The target is a DUF2533 family protein from Ammoniphilus, possibly a single domain of it.

Target sequence: MSVHHEISKKVNQTVSLVESYKNLDRKREQEISKVLEKAKNGEEYSVEAINKVTEEINQFALKHHLPTRKRVTKQMVLDLVSQN

Starting nanobody, numbered sequentially along the chain: QVQLQESGGGLVQAGGSLRLSCAASGNISSITVMGWYRQAPGKEREFVAGISPSLTTYADSVKGRFTISRDNAKNTVYLQMNSLKPEDTAVYYCAARDEYSSSNYWGQGTQVTVSS

Predicted complex (target, then binder):
């Protein structure tokens, strides 16, 4: 195989990793939005679904040297909702 | 600032077992994920396994043979390695990520040698 094939393969692998990370990050944002909507409406909610995705991101970050995401706590949700 | 110390490496015959330990100290409350990498002579360091509060992950080459676990009271992560093969021969490194760092913390490594 040529040097050009090796370079193209590495570029494609990097693009795939970035896309996977972005998909996880979007999934986490969707879970956060669901929890914020429930909290604003006074409904019962849990941060577990958010933080399962947070752990998936952080496992990916360990493996691929990408940024981690902070765990979301109920206090953080309450603080954000109470500001508005 | 996190310090990682590995132990439990050694020489073992193919088919045998070893258990590696990684003790974490320092600002351990900020650690979000821990795991193991390995590096064979002349090869790049490769991911082996990772653990977070509710998830574990494994490289395909070790699934079904290696188990990562954690003892929260001792701030220690373990790698139970069963059905060892000569291809598992490497220096094994403990790794961790915290909320603030963009790179892994690394231990010093422990040698695992699997003879046929």
């Amino acid at each position: 195989m040529s040097v050009h094939h090796e370079i193209s393969k590495k570029v494609n692998q990097t693009v795939s990793l970035v896309e996977s990370y972005k998909n996880l990050d979007r999934k986490r944002e969707q879970e956060i939005s669901k929890v914020l909507e429930k909290a604003k409406n006074g409904e019962e909610y849990s941060v577990e679904a958010i933080n399962k995705v947070t752990e998936e991101i952080n496992q990916f970050a360990l493996k691929h040297h990408l940024p981690t995401r902070k765990r979301v706590t109920k206090q953080m949700v309450l603080d954000l909702v109470s500001q508005n | 600032q996190v310090q990682l110390q590995e132990s439990g490496g050694g020489l073992v015959q193919a088919g045998g077992s070893l258990r590696l330990s990684c003790a974490a100290s320092g600002n351990i409350s900020s650690i979000t994920v821990m795991g193991w990498y390995r590096q064979a002579p002349g090869k790049e360091r490769e991911f082996v396994a990772g653990i977070s509060p509710s998830l574990t992950t494994y490289a395909d080459s070790v699934k079904g043979r290696f188990t990562i676990s954690r003892d929260n009271a001792k701030n220690t992560v373990y790698l139970q390695m069963n059905s060892l093969k000569p291809e598992d021969t490497a220096v094994y490194y403990c790794a961790a990520r915290d909320e603030y760092s963009s790179s892994n913390y690394w231990g010093q490594g422990t040698q695992v040698t699997v003879s046929s």

All structures and binding outcomes here are computed predictions, not experimental measurements.

The first mutant, S52R with P53K, scores far below the starting design, our initial reference. In the binder's CDR2, Ser52 hydrogen-bonds to target Glu55 and Gln59, and Pro53 rests against Glu55. Positive charges might seem to suit a glutamate, but no reliable pose emerges, perhaps because the long side chains lack room.

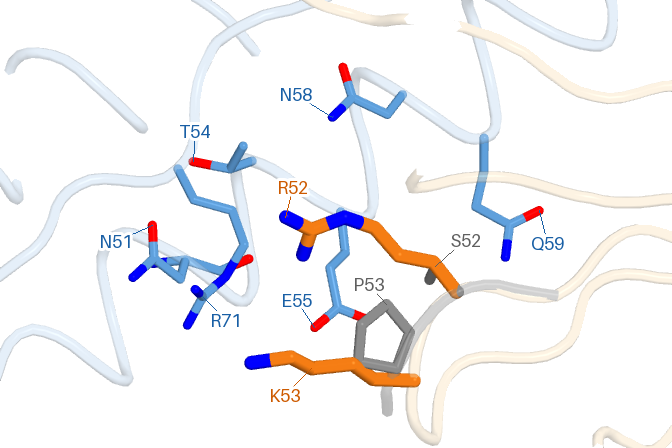
S52R and P53K on the reference pose near target Glu55 and Gln59, with old side chains gray, new ones orange and target residues blue. Dashes in these pictures mark polar contacts in a single prediction; only those that persist from model to model count as bonds in the text.

With L55D and T56I, predicted binding is sharply reduced. Binder Leu55 lies against target Glu55 and Glu56, while Thr56 only grazes target Gln59. The mutant finds no convincing placement, and an aspartate beside those glutamates could well be repelled.

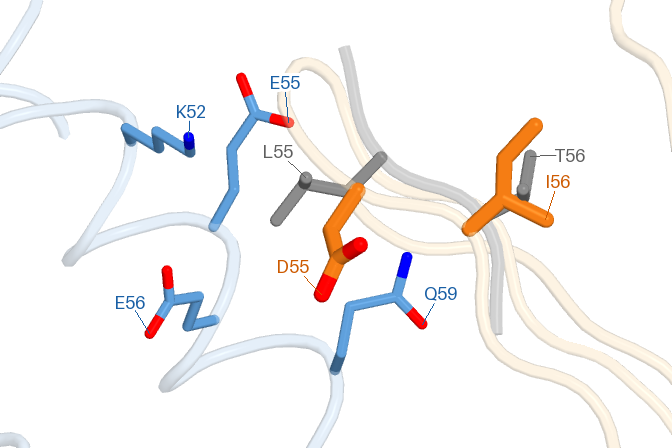
L55D and T56I on the reference pose, near target Glu55, Glu56 and Gln59.

S52G with R97I is strongly disfavored by the calculation. Glycine removes the binder's Ser52 hydroxyl, and isoleucine cannot reproduce the hydrogen bonds from Arg97, in CDR3, to the backbone of target Ala61 and Leu66. Either change might explain why the pose becomes uncertain.

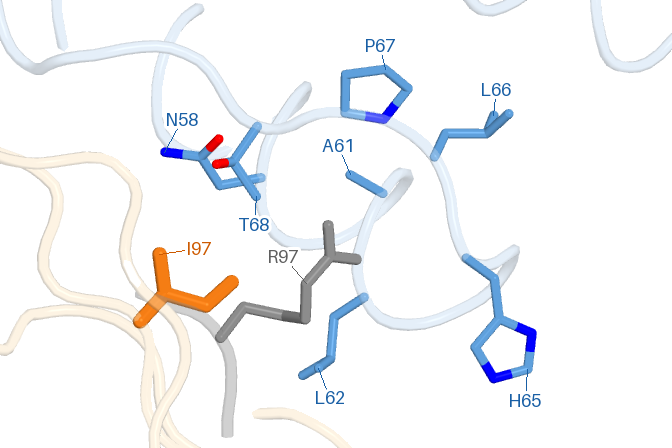
R97I near target Ala61, Leu62, Leu66 and Thr68.

T32V with S52T comes out ahead in the prediction. In the binder's CDR1, Val32 settles against target Asn58 and Thr68, which threonine hardly reached. Thr52 keeps serine's hydrogen bonds and adds packing on target Gln59, plausibly through its extra methyl. Some contacts lapse elsewhere, but binder Gly50 and Tyr100 gain backbone hydrogen bonds to target Gln59 and Thr68, respectively. This pair becomes the reference.

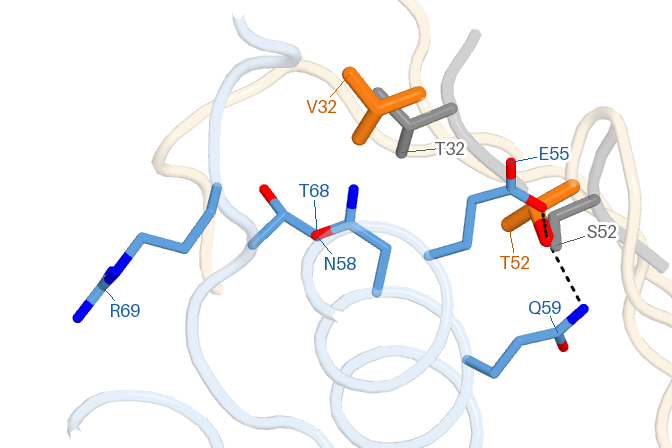
S52T and T32V with target Glu55, Asn58, Gln59 and Thr68.

The mutant P53M, L55I scores below it. Binder Met53 reaches target Arg71 but gives up proline's packing on Glu55. Ile55 loses its backbone bond to that glutamate, and Thr52 its bond to target Gln59. The new contacts apparently do not compensate.

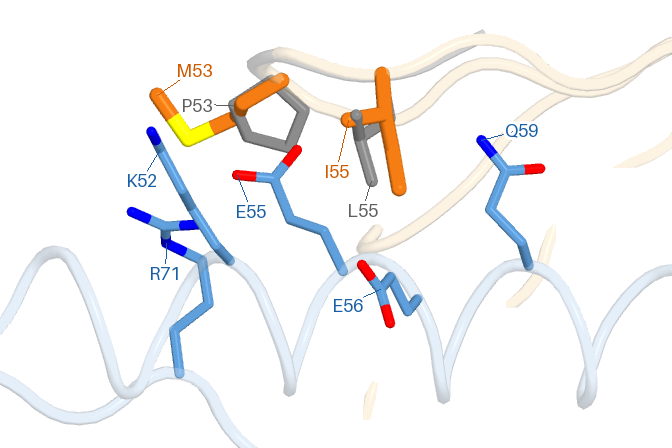
L55I and P53M with target Glu55, Glu56, Gln59 and Arg71.

G35D with R97Y falls far behind in the prediction, with no dependable pose. Binder Gly35 just brushes target Leu62, so aspartate may force a charge against a hydrophobic side chain. Tyrosine may also fit poorly where Arg97 lay along target Leu62, His65 and Thr68.

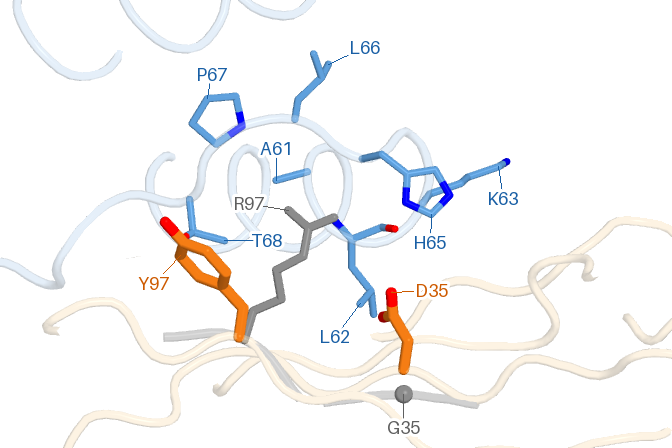
R97Y and G35D on the reference pose, near target Leu62, His65 and Thr68.

For P53V with Y100L, predicted binding is reduced. Binder Val53 trades proline's packing on target Glu55 for a backbone hydrogen bond. In CDR3, Tyr100 bonded through its backbone to target Thr68 and lay against Arg69 and Lys70, whereas leucine makes no lasting contact. An aromatic ring probably suits those long side chains better.

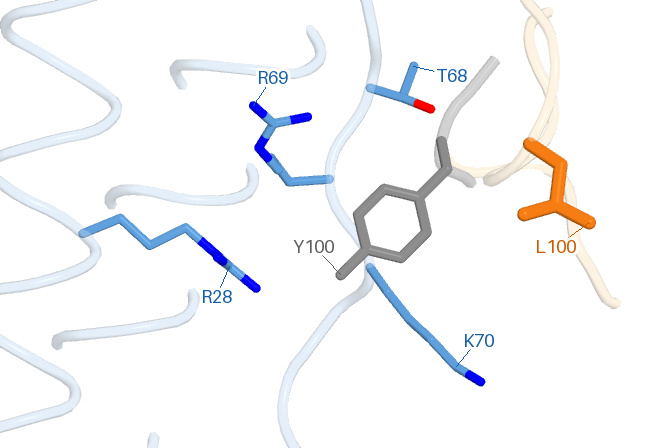
Y100L near target Thr68, Arg69 and Lys70.

The calculation heavily disfavors T56V with R97Y, again leaving the pose unresolved. Binder Thr56 scarcely meets the target, and valine is similar in size, so suspicion falls on the bulky Tyr97, though it is never tested alone.

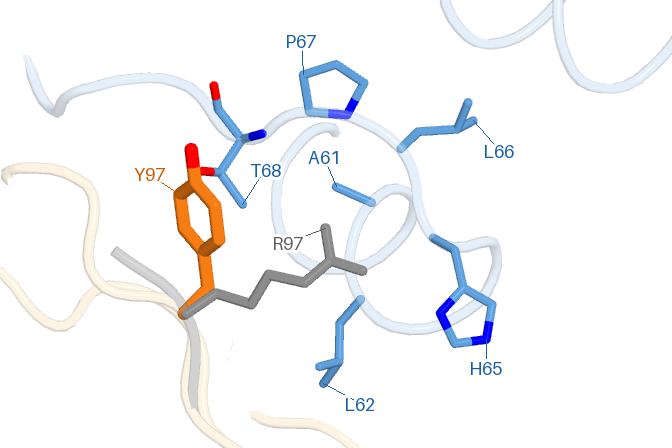
R97Y on the reference pose, near target Leu62, His65 and Thr68.

V33L with Y100F scores far below the reference. Binder Val33 sits against target Asn58 and Leu62, where leucine may be too large, while Phe100 keeps the ring but drops the hydroxyl. Both changes look mild, and without a trustworthy pose we cannot tell which matters.

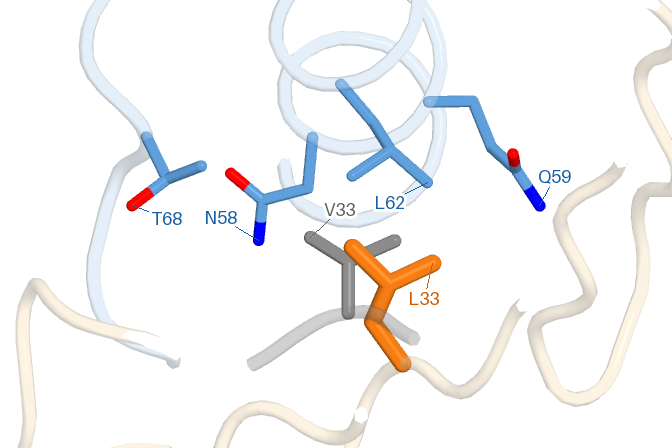
V33L with target Asn58, Gln59 and Leu62.

T52Q with R97I greatly reduces predicted binding, and no clear pose forms. Glutamine may overshoot the short reach from binder Thr52 to target Glu55 and Gln59, while Ile97 again forfeits arginine's hydrogen bonds.

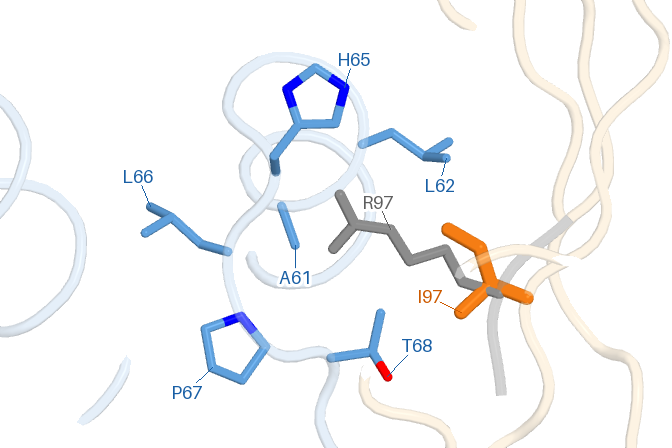
R97I beside target Ala61, Leu62, His65 and Leu66.

P53T with S54G comes out far behind in the prediction. Both new binder residues bond to target Glu55 through their backbones, but proline's packing and serine's side-chain hydrogen bond are gone. Exchanging a rigid proline and introducing glycine probably also loosens CDR2.

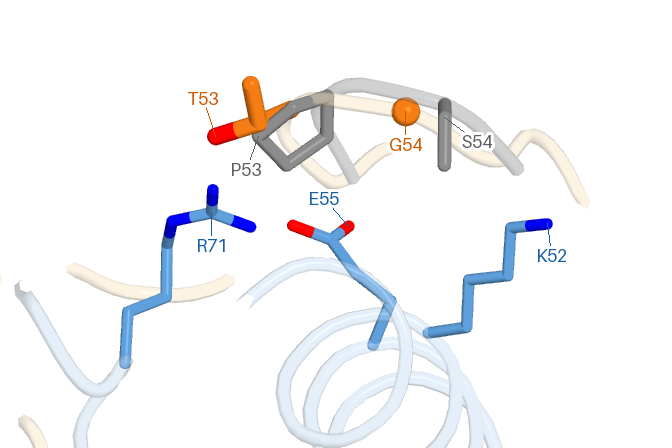
S54G and P53T with target Lys52, Glu55 and Arg71.

A95L with Y100L is strongly disfavored by the calculation and has no settled pose. Binder Ala95 only skims target Leu62, but leucine could crowd that spot, adding to the loss of the Tyr100 ring from target Arg69 and Lys70.

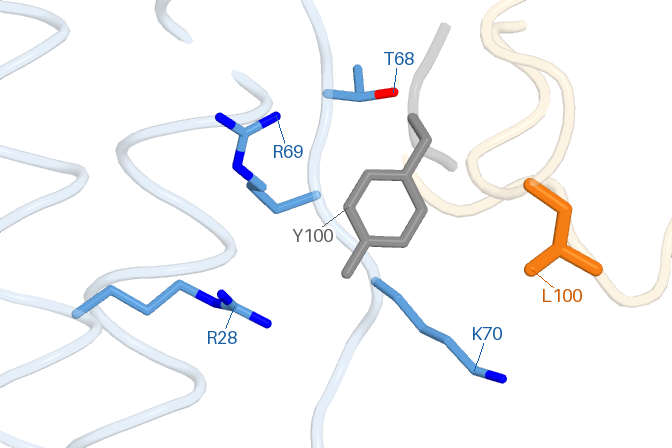
Y100L on the reference pose, near target Thr68, Arg69 and Lys70.

With R97T and D98L, predicted binding is improved. Binder Thr97 keeps only the packing on target Thr68, and Leu98 retains aspartate's backbone bond to it. Elsewhere, binder Ser102 gains contact with target Leu66, and framework Tyr37 regains a bond to the backbone of target Lys63 while leaving Leu62. Arginine is therefore dispensable, at least in this pairing. A small polar residue may let CDR3 settle better, though the contacts do not fully explain the gain. Both mutations enter the reference.

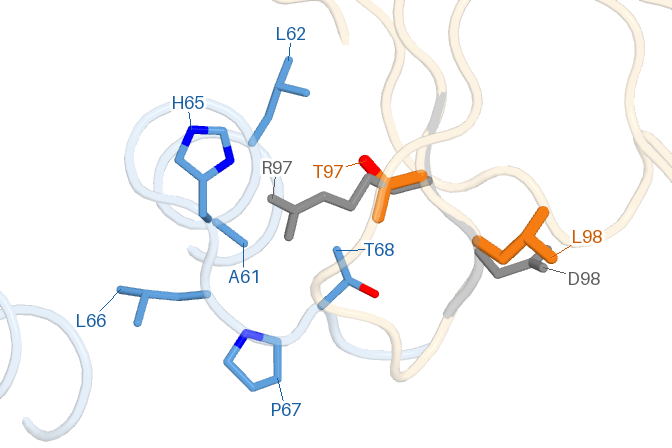
R97T and D98L with target Leu62, Leu66 and Thr68.

S54Q with S101D scores below this new reference. Binder Gln54 keeps the hydrogen bonds to target Glu55 and adds packing, and Asp101 preserves serine's backbone bonds to target Thr68. However, neighboring Tyr100 loses its main-chain pairing with Thr68, which may be the cost.

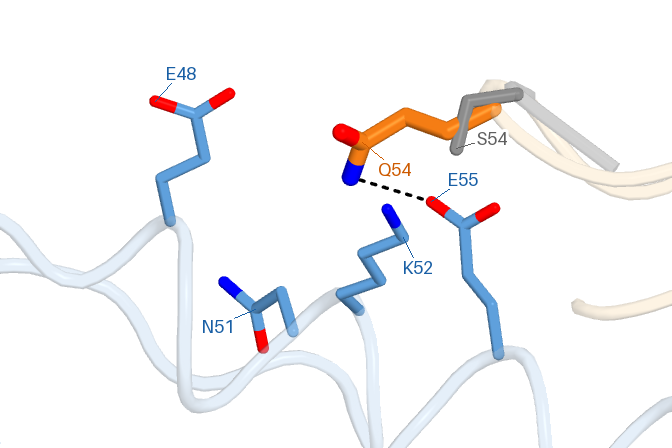
S54Q with target Lys52 and Glu55.

T57D with N104P is favored by the calculation. In CDR2, Thr57 hydrogen-bonded to target Gln59; Asp57 instead forms a salt bridge with target Lys63. In CDR3, Asn104 barely met target Leu62 and His65, and proline makes no persistent contact. Binder Tyr37 also returns to Leu62. The charge pair is the likeliest benefit, although proline might help by stiffening the loop. We carry both forward.

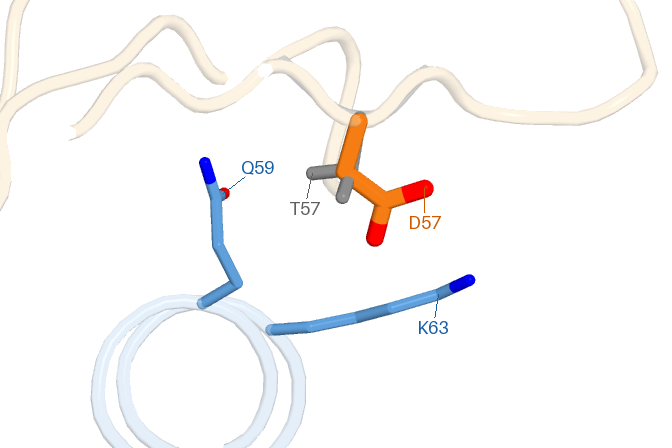
T57D with target Gln59 and Lys63.

T52R with E99N lands far behind in the prediction, without a credible pose. Arginine again replaces a compact binder hydroxyl residue beside target Glu55 and Gln59, and probably overfills the space. Asn99 also removes the negative charge that lay against target Lys70.

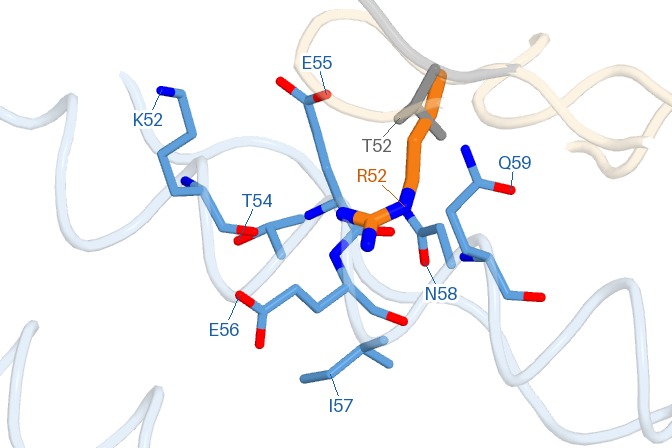
T52R on the reference pose, near target Glu55, Asn58 and Gln59.

For I51L with L98I, predicted binding is essentially unchanged, and the reference stays. Binder position 51 remains marginal to target Gln59, and position 98 still holds target Thr68 through its backbone, so these side chains seem to matter little to the interface.

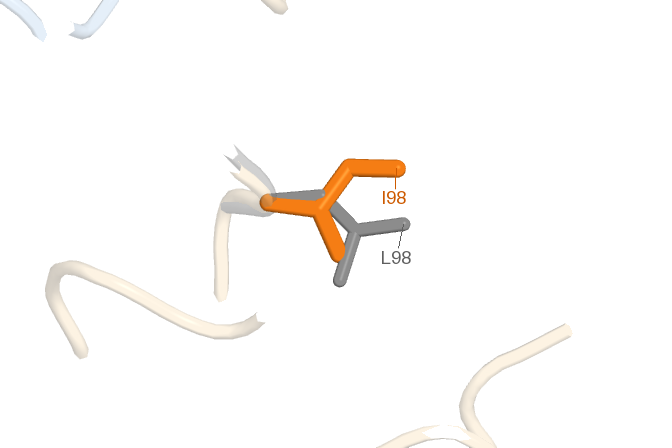
L98I, with no target residue close enough to draw.

V32N with S102A scores far below the reference. Binder Asn32 gains hydrogen bonds to target Thr68 and the Arg69 backbone but loses valine's packing on Asn58. Ala102 touches target Leu66 and Pro67 just as serine did. Meanwhile, binder Tyr100 leaves target Arg69 and Lys70, and Ser101 loses a bond to Thr68, suggesting that the new bonds come at CDR3's expense.

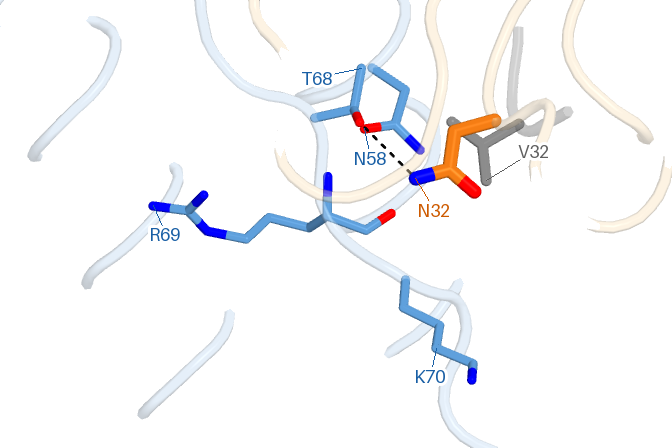
V32N with target Asn58, Thr68, Arg69 and Lys70.

The best design overall carries T32V, S52T, T57D, R97T, D98L and N104P. It scores far above the start, with a confidently modelled interface.

Final sequence: QVQLQESGGGLVQAGGSLRLSCAASGNISSIVVMGWYRQAPGKEREFVAGITPSLTDYADSVKGRFTISRDNAKNTVYLQMNSLKPEDTAVYYCAATLEYSSSPYWGQGTQVTVSS

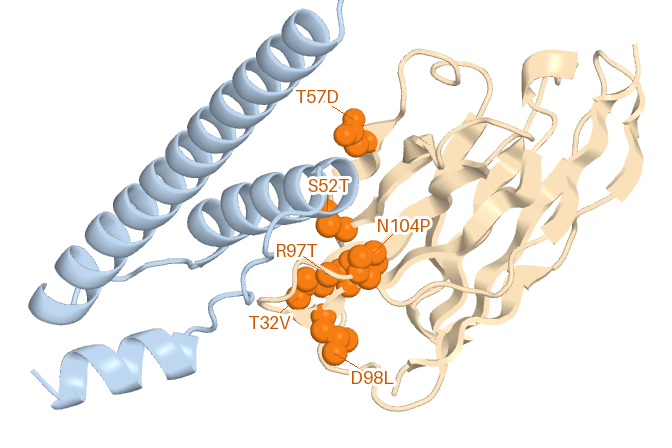
The final complex, with the target pale blue, the binder pale orange and side chains that differ from the start as orange spheres.

So what does this target want? Along its helix, the predictions favor a compact CDR2: Thr52 bonding to target Glu55 and Gln59, Pro53 and Ser54 holding Glu55, Leu55 covering Glu55 and Glu56, and Asp57 pairing with Lys63. They favor binder valines at 32 and 33 against target Asn58, with framework Tyr37 and Phe47 around target Leu62 and Lys63. At the target's loop, they favor a small Thr97 and CDR3 backbone bonds to Thr68, with binder Glu99 beside target Lys70 and Tyr100 across Arg69 and Lys70.

The calculations disfavor mutants with long side chains at binder position 52, no proline at 53, aspartate at 55, larger residues at 33, 35 or 95, isoleucine or tyrosine at 97, or a replacement for Tyr100. Since every mutation came with a partner, these preferences for individual positions remain inferences.